# Fitting a nanobody to a sigma factor domain

How can one protein surface suit both oil and charge? The helices at this site place greasy leucine, methionine and valine side chains beside arginines and acidic residues, so a binder must cover the former while leaving the latter with partners or water. The target is an RNA polymerase sigma factor 70 region 4 type 2 domain-containing protein from Planctomycetota, and the binder is a 126-residue nanobody. All structures here are models, and every effect on binding is a prediction, not a measurement.

Target: MTMTDDSGLVDEALRSAERGDVSPLEKLLDGYRPRLRRMVQVRLDHRMQGRVDASDVVQEAYLEASAKLDDYLHDRPMAPLAWLRLIAMRKLAGLYRYHLGTQGRDAHREISLDHAVAPEVTSDVLAAQLLGPLTSPSMAAQRAEHVIRLQQALERIDVVDREVLFLRHFEELTNQETAQVLGITKAAAWTRHVRALKHLRRILAEMPGGIEGFQP

Starting nanobody: DVQLVESGGGLVQAGGSLRVSCAASGRTSFISAMGWFRQAPGKEREFVAAIIEIYGITYYADSVKGRFTISRDSAKNTVYLQMNSLKPEDTAVYYCAATWVQGIDALGSEAGYKYWGQGTQVTVSS

Numbering runs sequentially along each chain, without an antibody scheme. Each round mutates the nanobody, beginning from the best design so far, initially the starting sequence.

## Round 1: lysine in place of Ser29, phenylalanine in place of Gly103

Q: Ser29 in CDR1 hydrogen-bonds to target Trp83 and, through its backbone, Arg90. Gly103 in CDR3 grazes target Glu163 and Leu182. How do these mutations alter the interaction?

A: The predicted interaction is greatly diminished, so both are dropped. No reliable binding arrangement emerges. Either larger side chain may crowd a close approach to the target.

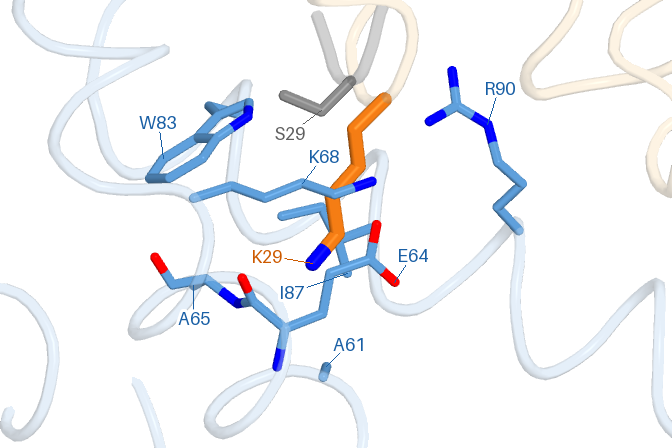
Lysine in place of Ser29, overlaid on the earlier pose near target Lys68, Trp83 and Arg90, with the old side chain gray, the new orange and target residues blue. These views use one predicted model apiece and draw its polar contacts as dashes; some don't hold up in repeat predictions, and the text doesn't count them.

## Round 2: asparagine in place of Ile52, serine in place of Ile104

Q: Ile52 in CDR2 has no lasting target contact. The backbone of Ile104 in CDR3 hydrogen-bonds to target Glu163. Are these mutations likely to harm binding?

A: No, they are likely neutral, and neither is adopted. Asn52 finds no partner, Ser104 only brushes Glu163, and binder Tyr55 loses its bond to target Glu171. Those hydrogen bonds seem dispensable here.

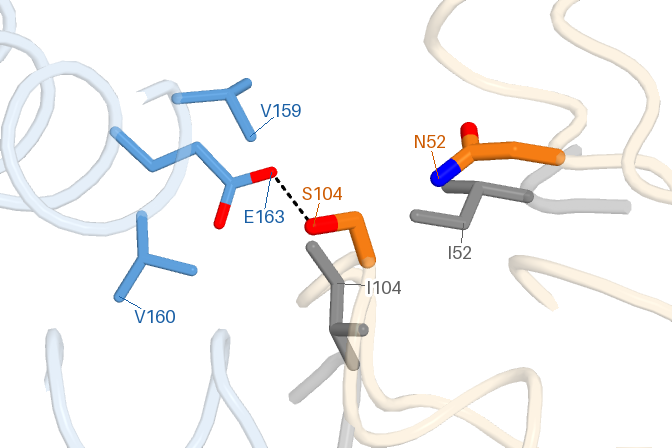
Serine in place of Ile104 and asparagine in place of Ile52, with target Val159, Val160 and Glu163.

## Round 3: proline in place of Ile54, valine in place of Ile57

Q: In CDR2, Ile54 rests against target Leu86 and Met89, while Ile57 makes no consistent contact. Keep or toss?

A: Toss; predicted binding worsens. The nanobody's placement becomes uncertain. Proline restricts the backbone and may distort this loop, though the valine could also contribute.

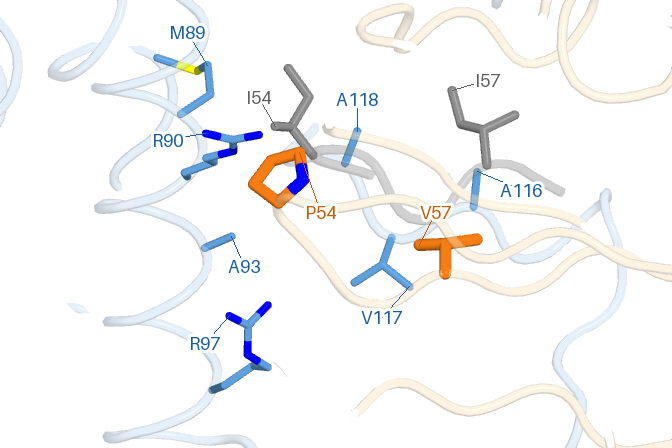
Proline in place of Ile54 and valine in place of Ile57, with target Met89, Arg90 and Val117.

## Round 4: alanine in place of Ser32, valine in place of Ile54

Q: Ser32 in CDR1 lies against target Leu86, and Ile54 against Leu86 and Met89. What happens to the interaction?

A: It is enhanced in the model, making this the best design so far. Ala32 still meets Leu86, and Val54 retains Met89. Binder Asn77 gains a hydrogen bond to target Arg90, while binder Trp100 and Ile104 each lose one. Compact, nonpolar side chains plausibly suit this greasy patch.

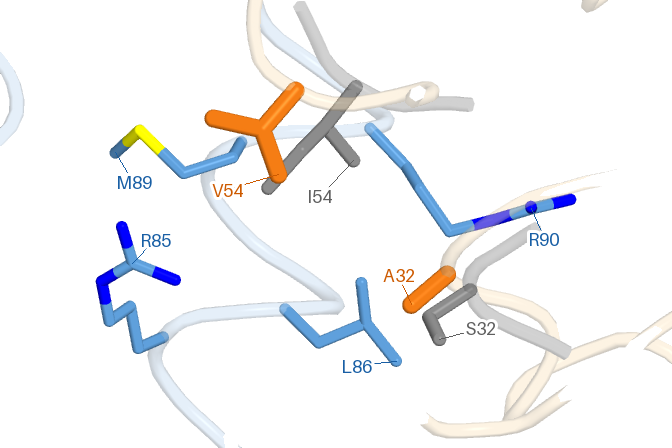
Valine in place of Ile54 and alanine in place of Ser32, with target Leu86 and Met89.

## Round 5: proline in place of Ala32, leucine in place of Tyr55

Q: Ala32 touches target Leu86. Tyr55 in CDR2 hydrogen-bonds to target Arg85 and leans on Glu120. Is harm to binding likely?

A: Yes, severe harm is predicted, and the pair is discarded. The model finds no convincing fit. Proline may strain CDR1, and leucine offers nothing polar to charged neighbors.

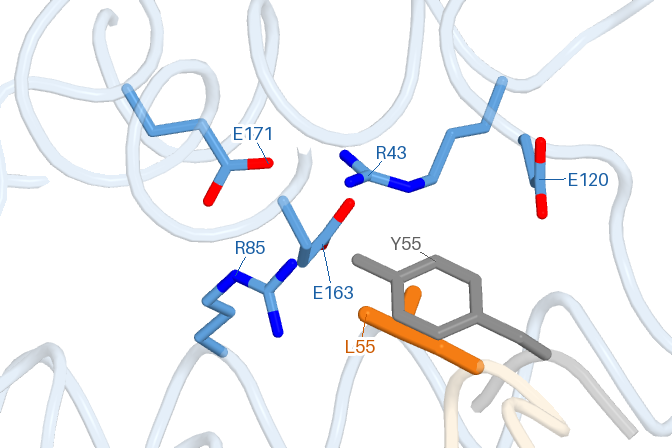
Leucine in place of Tyr55, with target Arg85, Glu120 and Glu163.

## Round 6: tyrosine in place of Phe30, asparagine in place of Val101

Q: Phe30 in CDR1 contacts target Asp71, Tyr72, Asp75, Pro77 and Trp83. Val101 in CDR3 covers target Leu182 and Gly183. Keep or toss?

A: Toss; binding is expected to weaken. The nanobody shifts. Tyr30 hydrogen-bonds to Asp75 and retains Pro77 but leaves its other partners, while Asn101 merely skims the target. The new bond probably cannot repay the lost packing.

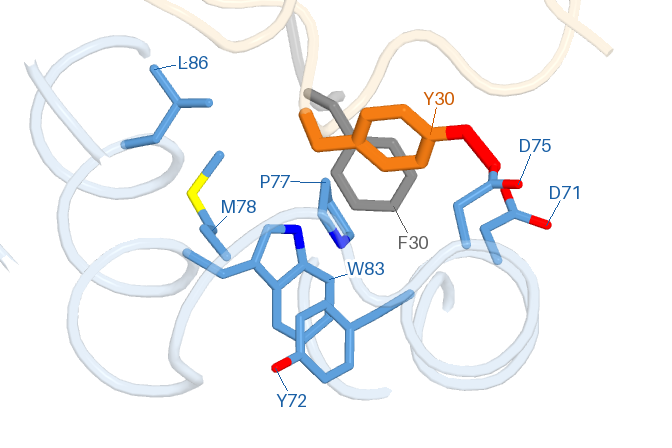
Tyrosine in place of Phe30, with target Asp75, Pro77 and Trp83.

## Round 7: alanine in place of both Tyr55 and Val101

Q: Tyr55 engages target Arg85 and Glu120, and Val101 sits against target Leu182 and Gly183. How does the interaction change?

A: The computed interaction is sharply diminished, and neither alanine stays. No dependable complex is modelled. Trimming both side chains may remove too much contact at once.

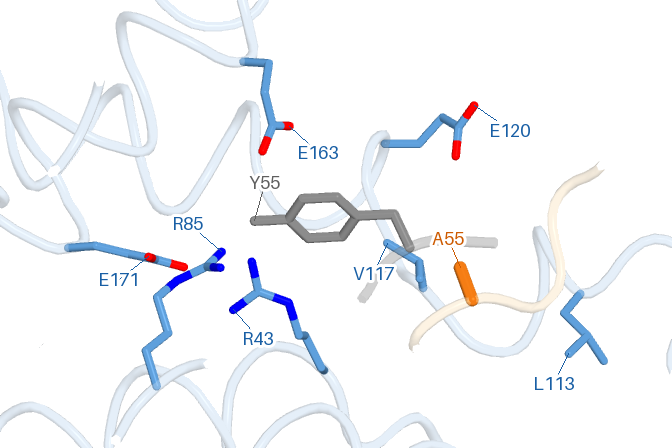
Alanine in place of Tyr55, with target Arg85, Glu120 and Glu171.

## Round 8: asparagine in place of Tyr55, histidine in place of Val101

Q: The starting contacts are again Tyr55 with target Arg85 and Glu120, and Val101 with target Leu182 and Gly183. Are these replacements likely to be harmful?

A: No, likely neutral; the best design so far stands. Asn55 has no regular partner, while His101 touches Gly183 and hydrogen-bonds to the backbone of target Gln180. Tyrosine is thus replaceable in this pairing, perhaps because histidine compensates or asparagine tolerates the charged surroundings.

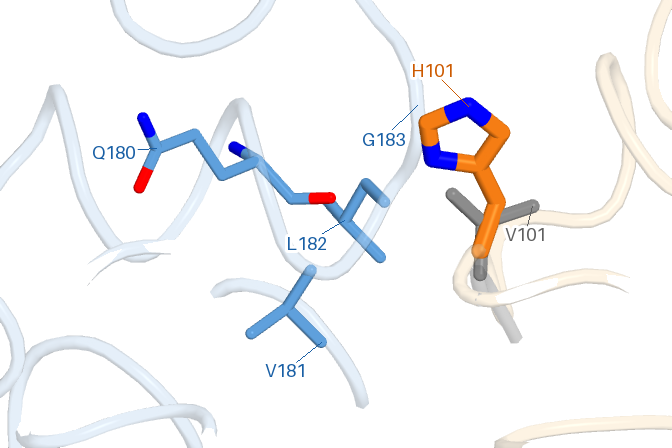
Histidine in place of Val101, with target Gln180, Leu182 and Gly183.

## Round 9: serine in place of Ile57, glutamate in place of Trp100

Q: Ile57 grazes target Glu120, and Trp100 in CDR3 lies on target Pro77. Keep or toss?

A: Keep; predicted binding improves, giving a new best design so far. Ser57 has no stable contact, and Glu100 still meets Pro77. The nanobody repositions: its Gln102 now hydrogen-bonds to target Arg85 and the Ala82 backbone, and its Asp105 reaches target Val160, although its Asn77 releases Arg90. Shedding bulk may let CDR3 settle better.

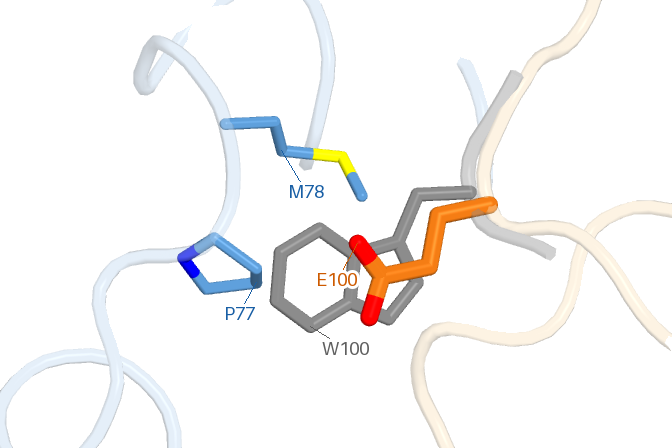
Glutamate in place of Trp100, with target Pro77 and Met78.

## Round 10: tryptophan in place of Phe30, phenylalanine in place of Gln102

Q: Phe30 touches target Asp71, Tyr72, Pro77 and Trp83. Gln102 hydrogen-bonds to target Ala82, Arg85 and Val181 and rests on Leu86. How is the interaction affected?

A: It is predicted to be far weaker, so both mutations go. No trustworthy placement remains. Phenylalanine lacks glutamine's hydrogen-bonding amide, and tryptophan may be too large at position 30.

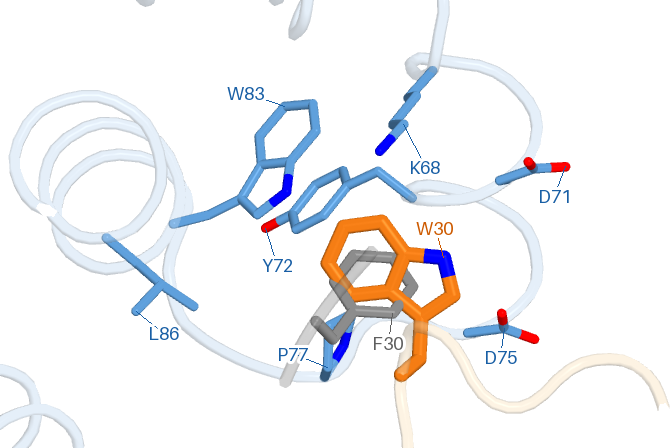
Tryptophan in place of Phe30, with target Tyr72, Pro77 and Trp83.

## Round 11: threonine in place of Tyr55, leucine in place of Gln102

Q: Tyr55 now hydrogen-bonds to target Glu163, while Gln102 links target Ala82, Arg85, Leu86 and Val181. Will these mutations likely hurt binding?

A: Yes, likely very badly, and they are rejected. The binding arrangement is unresolved. Leucine is close to glutamine in size, which suggests that polarity matters at 102, but the shortened residue 55 may share the blame.

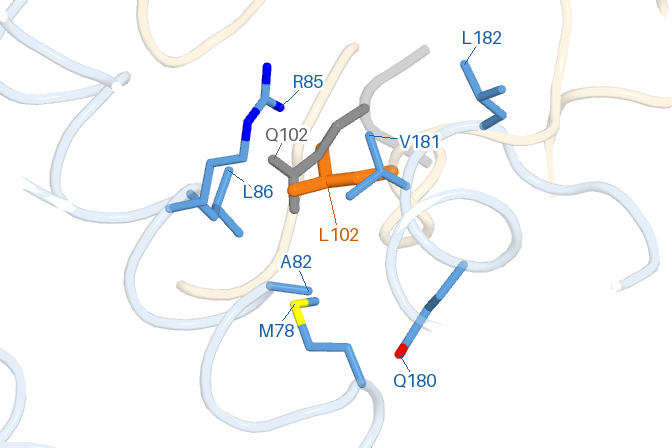
Leucine in place of Gln102, overlaid on the earlier pose near target Ala82, Arg85 and Leu86.

## Round 12: isoleucine in place of Ser57, threonine in place of Ile104

Q: Ser57 has no persistent partner. Ile104 presses against target Glu163 and hydrogen-bonds to it through the backbone. Keep or toss?

A: Either; predicted binding is about the same, and the earlier design is retained. In a shifted pose, Ile57 brushes target His108 and Arg109, while Thr104 preserves the Glu163 contacts and adds a hydrogen bond. That bond may only replace one that water supplied.

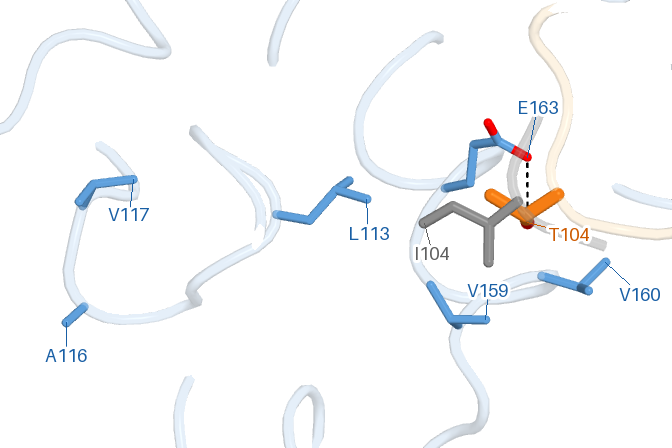
Threonine in place of Ile104, with target Val159, Val160 and Glu163.

## Round 13: arginine in place of Val54, asparagine in place of Thr58

Q: Val54 nestles against target Met89, while Thr58 in CDR2 makes no regular contact. What becomes of the interaction?

A: The modelled interaction is much diminished, and the pair is set aside. The nanobody has no clear position. Arginine probably fits poorly on a greasy patch flanked by target Arg85 and Arg90, though it is not tested alone.

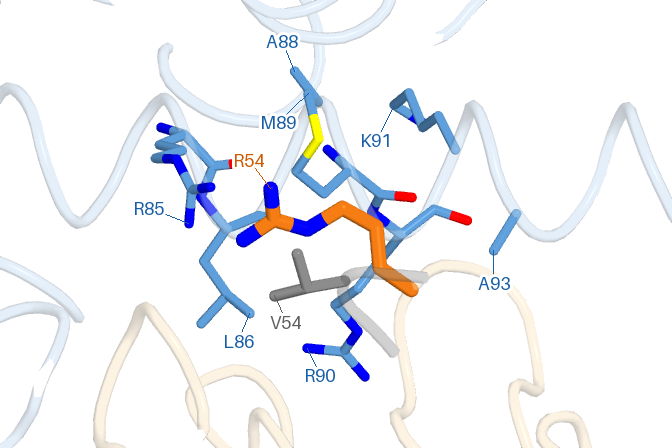
Arginine in place of Val54, overlaid on the earlier pose near target Arg85, Met89 and Arg90.

## Round 14: tyrosine in place of Gly103, asparagine in place of Asp105

Q: Gly103 shares a backbone hydrogen bond with target Val181. Asp105 in CDR3 touches target Val160 and forms a salt bridge with Arg192. Is this pair likely to be harmful?

A: Yes, a large loss is predicted, so neither survives. No credible complex appears. As in round 1, a ring at 103 may obstruct the backbone's approach; asparagine also removes the salt bridge's negative charge.

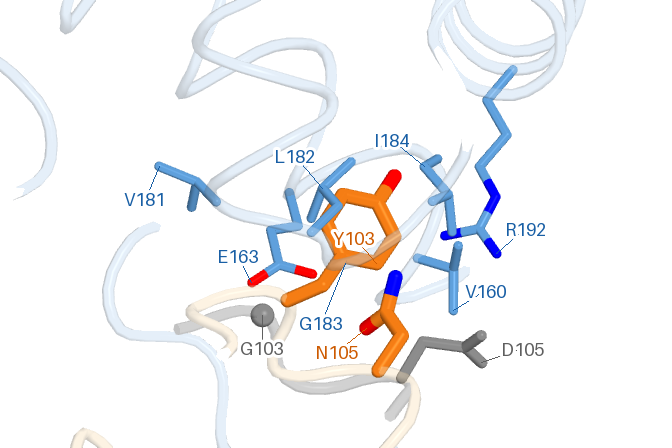
Tyrosine in place of Gly103 and asparagine in place of Asp105, overlaid on the earlier pose near target Val181 and Arg192.

## Round 15: asparagine in place of Ile52, glycine in place of Ser109

Q: Neither Ile52 in CDR2 nor Ser109 in CDR3 maintains contact with the target. Keep or toss?

A: Keep; computed binding improves, and this becomes the best design so far. Neither new residue engages the target, but binder Phe30 reaches target Asp75, and binder Glu53 forms a salt bridge with target Arg97. The effect seems indirect, perhaps through loop shape; the contacts do not show how.

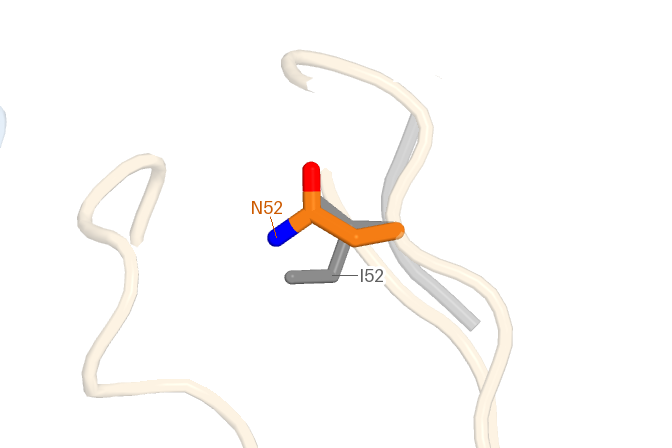
Asparagine in place of Ile52, with no target residue near enough to draw.

## Round 16: proline in place of Phe30, glycine in place of Ala33

Q: Phe30 spreads across target Tyr72, Asp75, Pro77, Met78 and Trp83. Ala33 in CDR1 has no lasting contact. How do the mutations alter the interaction?

A: The predicted interaction is enhanced, so both join the best design so far. Pro30 touches only Pro77, but binder Ser29 now packs against and hydrogen-bonds to target Trp83, and the binder's Ile31 backbone bonds to target Arg90. Binder Arg72 moves clear of Arg90's like charge, while the salt bridges to target Arg97 and Arg192 disappear. A reshaped CDR1 may outweigh those losses.

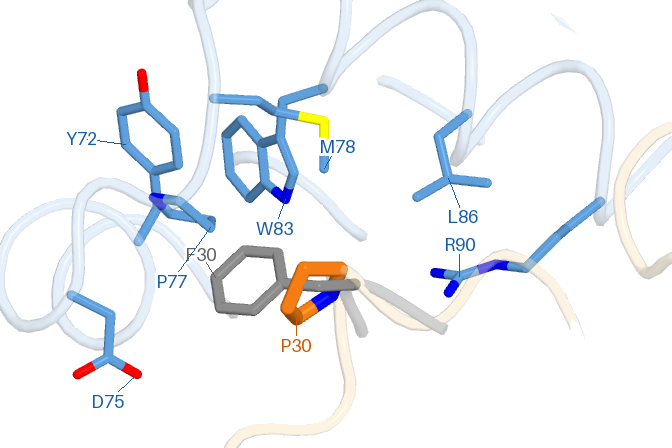
Proline in place of Phe30, with target Pro77, Trp83 and Arg90.

## Round 17: phenylalanine in place of Gln102, leucine in place of Ile104

Q: Gln102 hydrogen-bonds to target Ala82, Arg85 and Val181 and packs against Leu86 and Val181. Ile104 touches target Val159 and Glu163, bonding to the latter through its backbone. Is binding likely to suffer?

A: Yes, likely a great deal, and both are discarded. The model cannot place the nanobody with confidence. Position 104 has tolerated other changes, so suspicion falls mainly on losing the amide of Gln102.

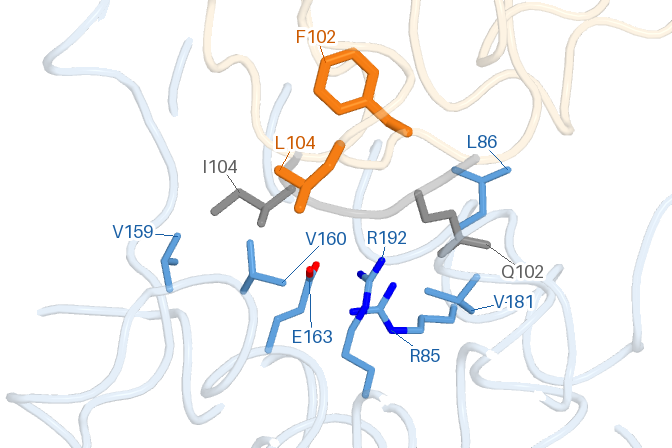
Phenylalanine in place of Gln102 and leucine in place of Ile104, overlaid on the earlier pose near target Arg85, Leu86 and Glu163.

## The resulting design

The overall best comes from round 16 and also carries the mutations of rounds 4, 9 and 15. Its interface is modelled with confidence, and its predicted binding is far better than the starting nanobody's.

Final nanobody: DVQLVESGGGLVQAGGSLRVSCAASGRTSPIAGMGWFRQAPGKEREFVAAINEVYGSTYYADSVKGRFTISRDSAKNTVYLQMNSLKPEDTAVYYCAATEVQGIDALGGEAGYKYWGQGTQVTVSS

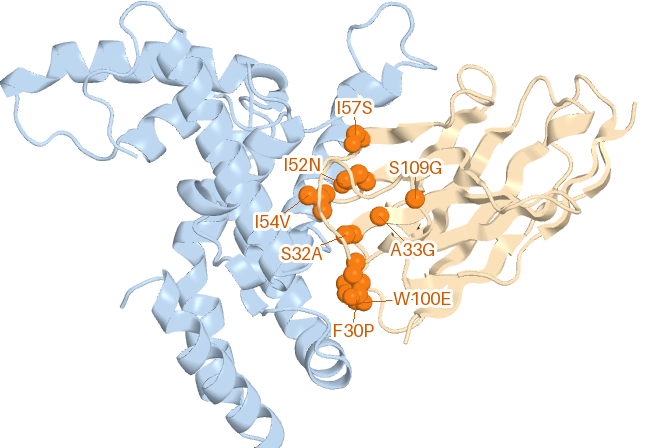
The final complex, with the target pale blue, the nanobody pale orange and side chains that differ from the start as orange spheres.

## What this target wants

Because mutations come in pairs, individual preferences remain inferences. In CDR3, the predictions favor glutamine at 102, bonding to target Arg85 and the Ala82 backbone, and glycine at 103, whose backbone meets target Val181. Binder Val101 and Ile104 cover target Leu182 and Val159, though histidine at 101 and serine or threonine at 104 appear tolerable.

In CDR1, they favor a small hydrogen-bonding serine at 29 beside target Trp83, proline at 30 paired with glycine at 33, and backbone groups available to target Arg90. Binder Arg27, never varied, supplies a positive charge for target Asp75. Compact, nonpolar Ala32 and Val54 suit target Leu86 and Met89, while binder Tyr55 offers a hydroxyl to target Glu163.

The predictions argue against greasy replacements at binder position 102, rings at 103, long positive side chains at 29 or 54, larger aromatics at 30, and proline at 32 or 54. Overall, they favor modest side chains that let the loops approach closely and bring their hydrogen-bonding groups to the target.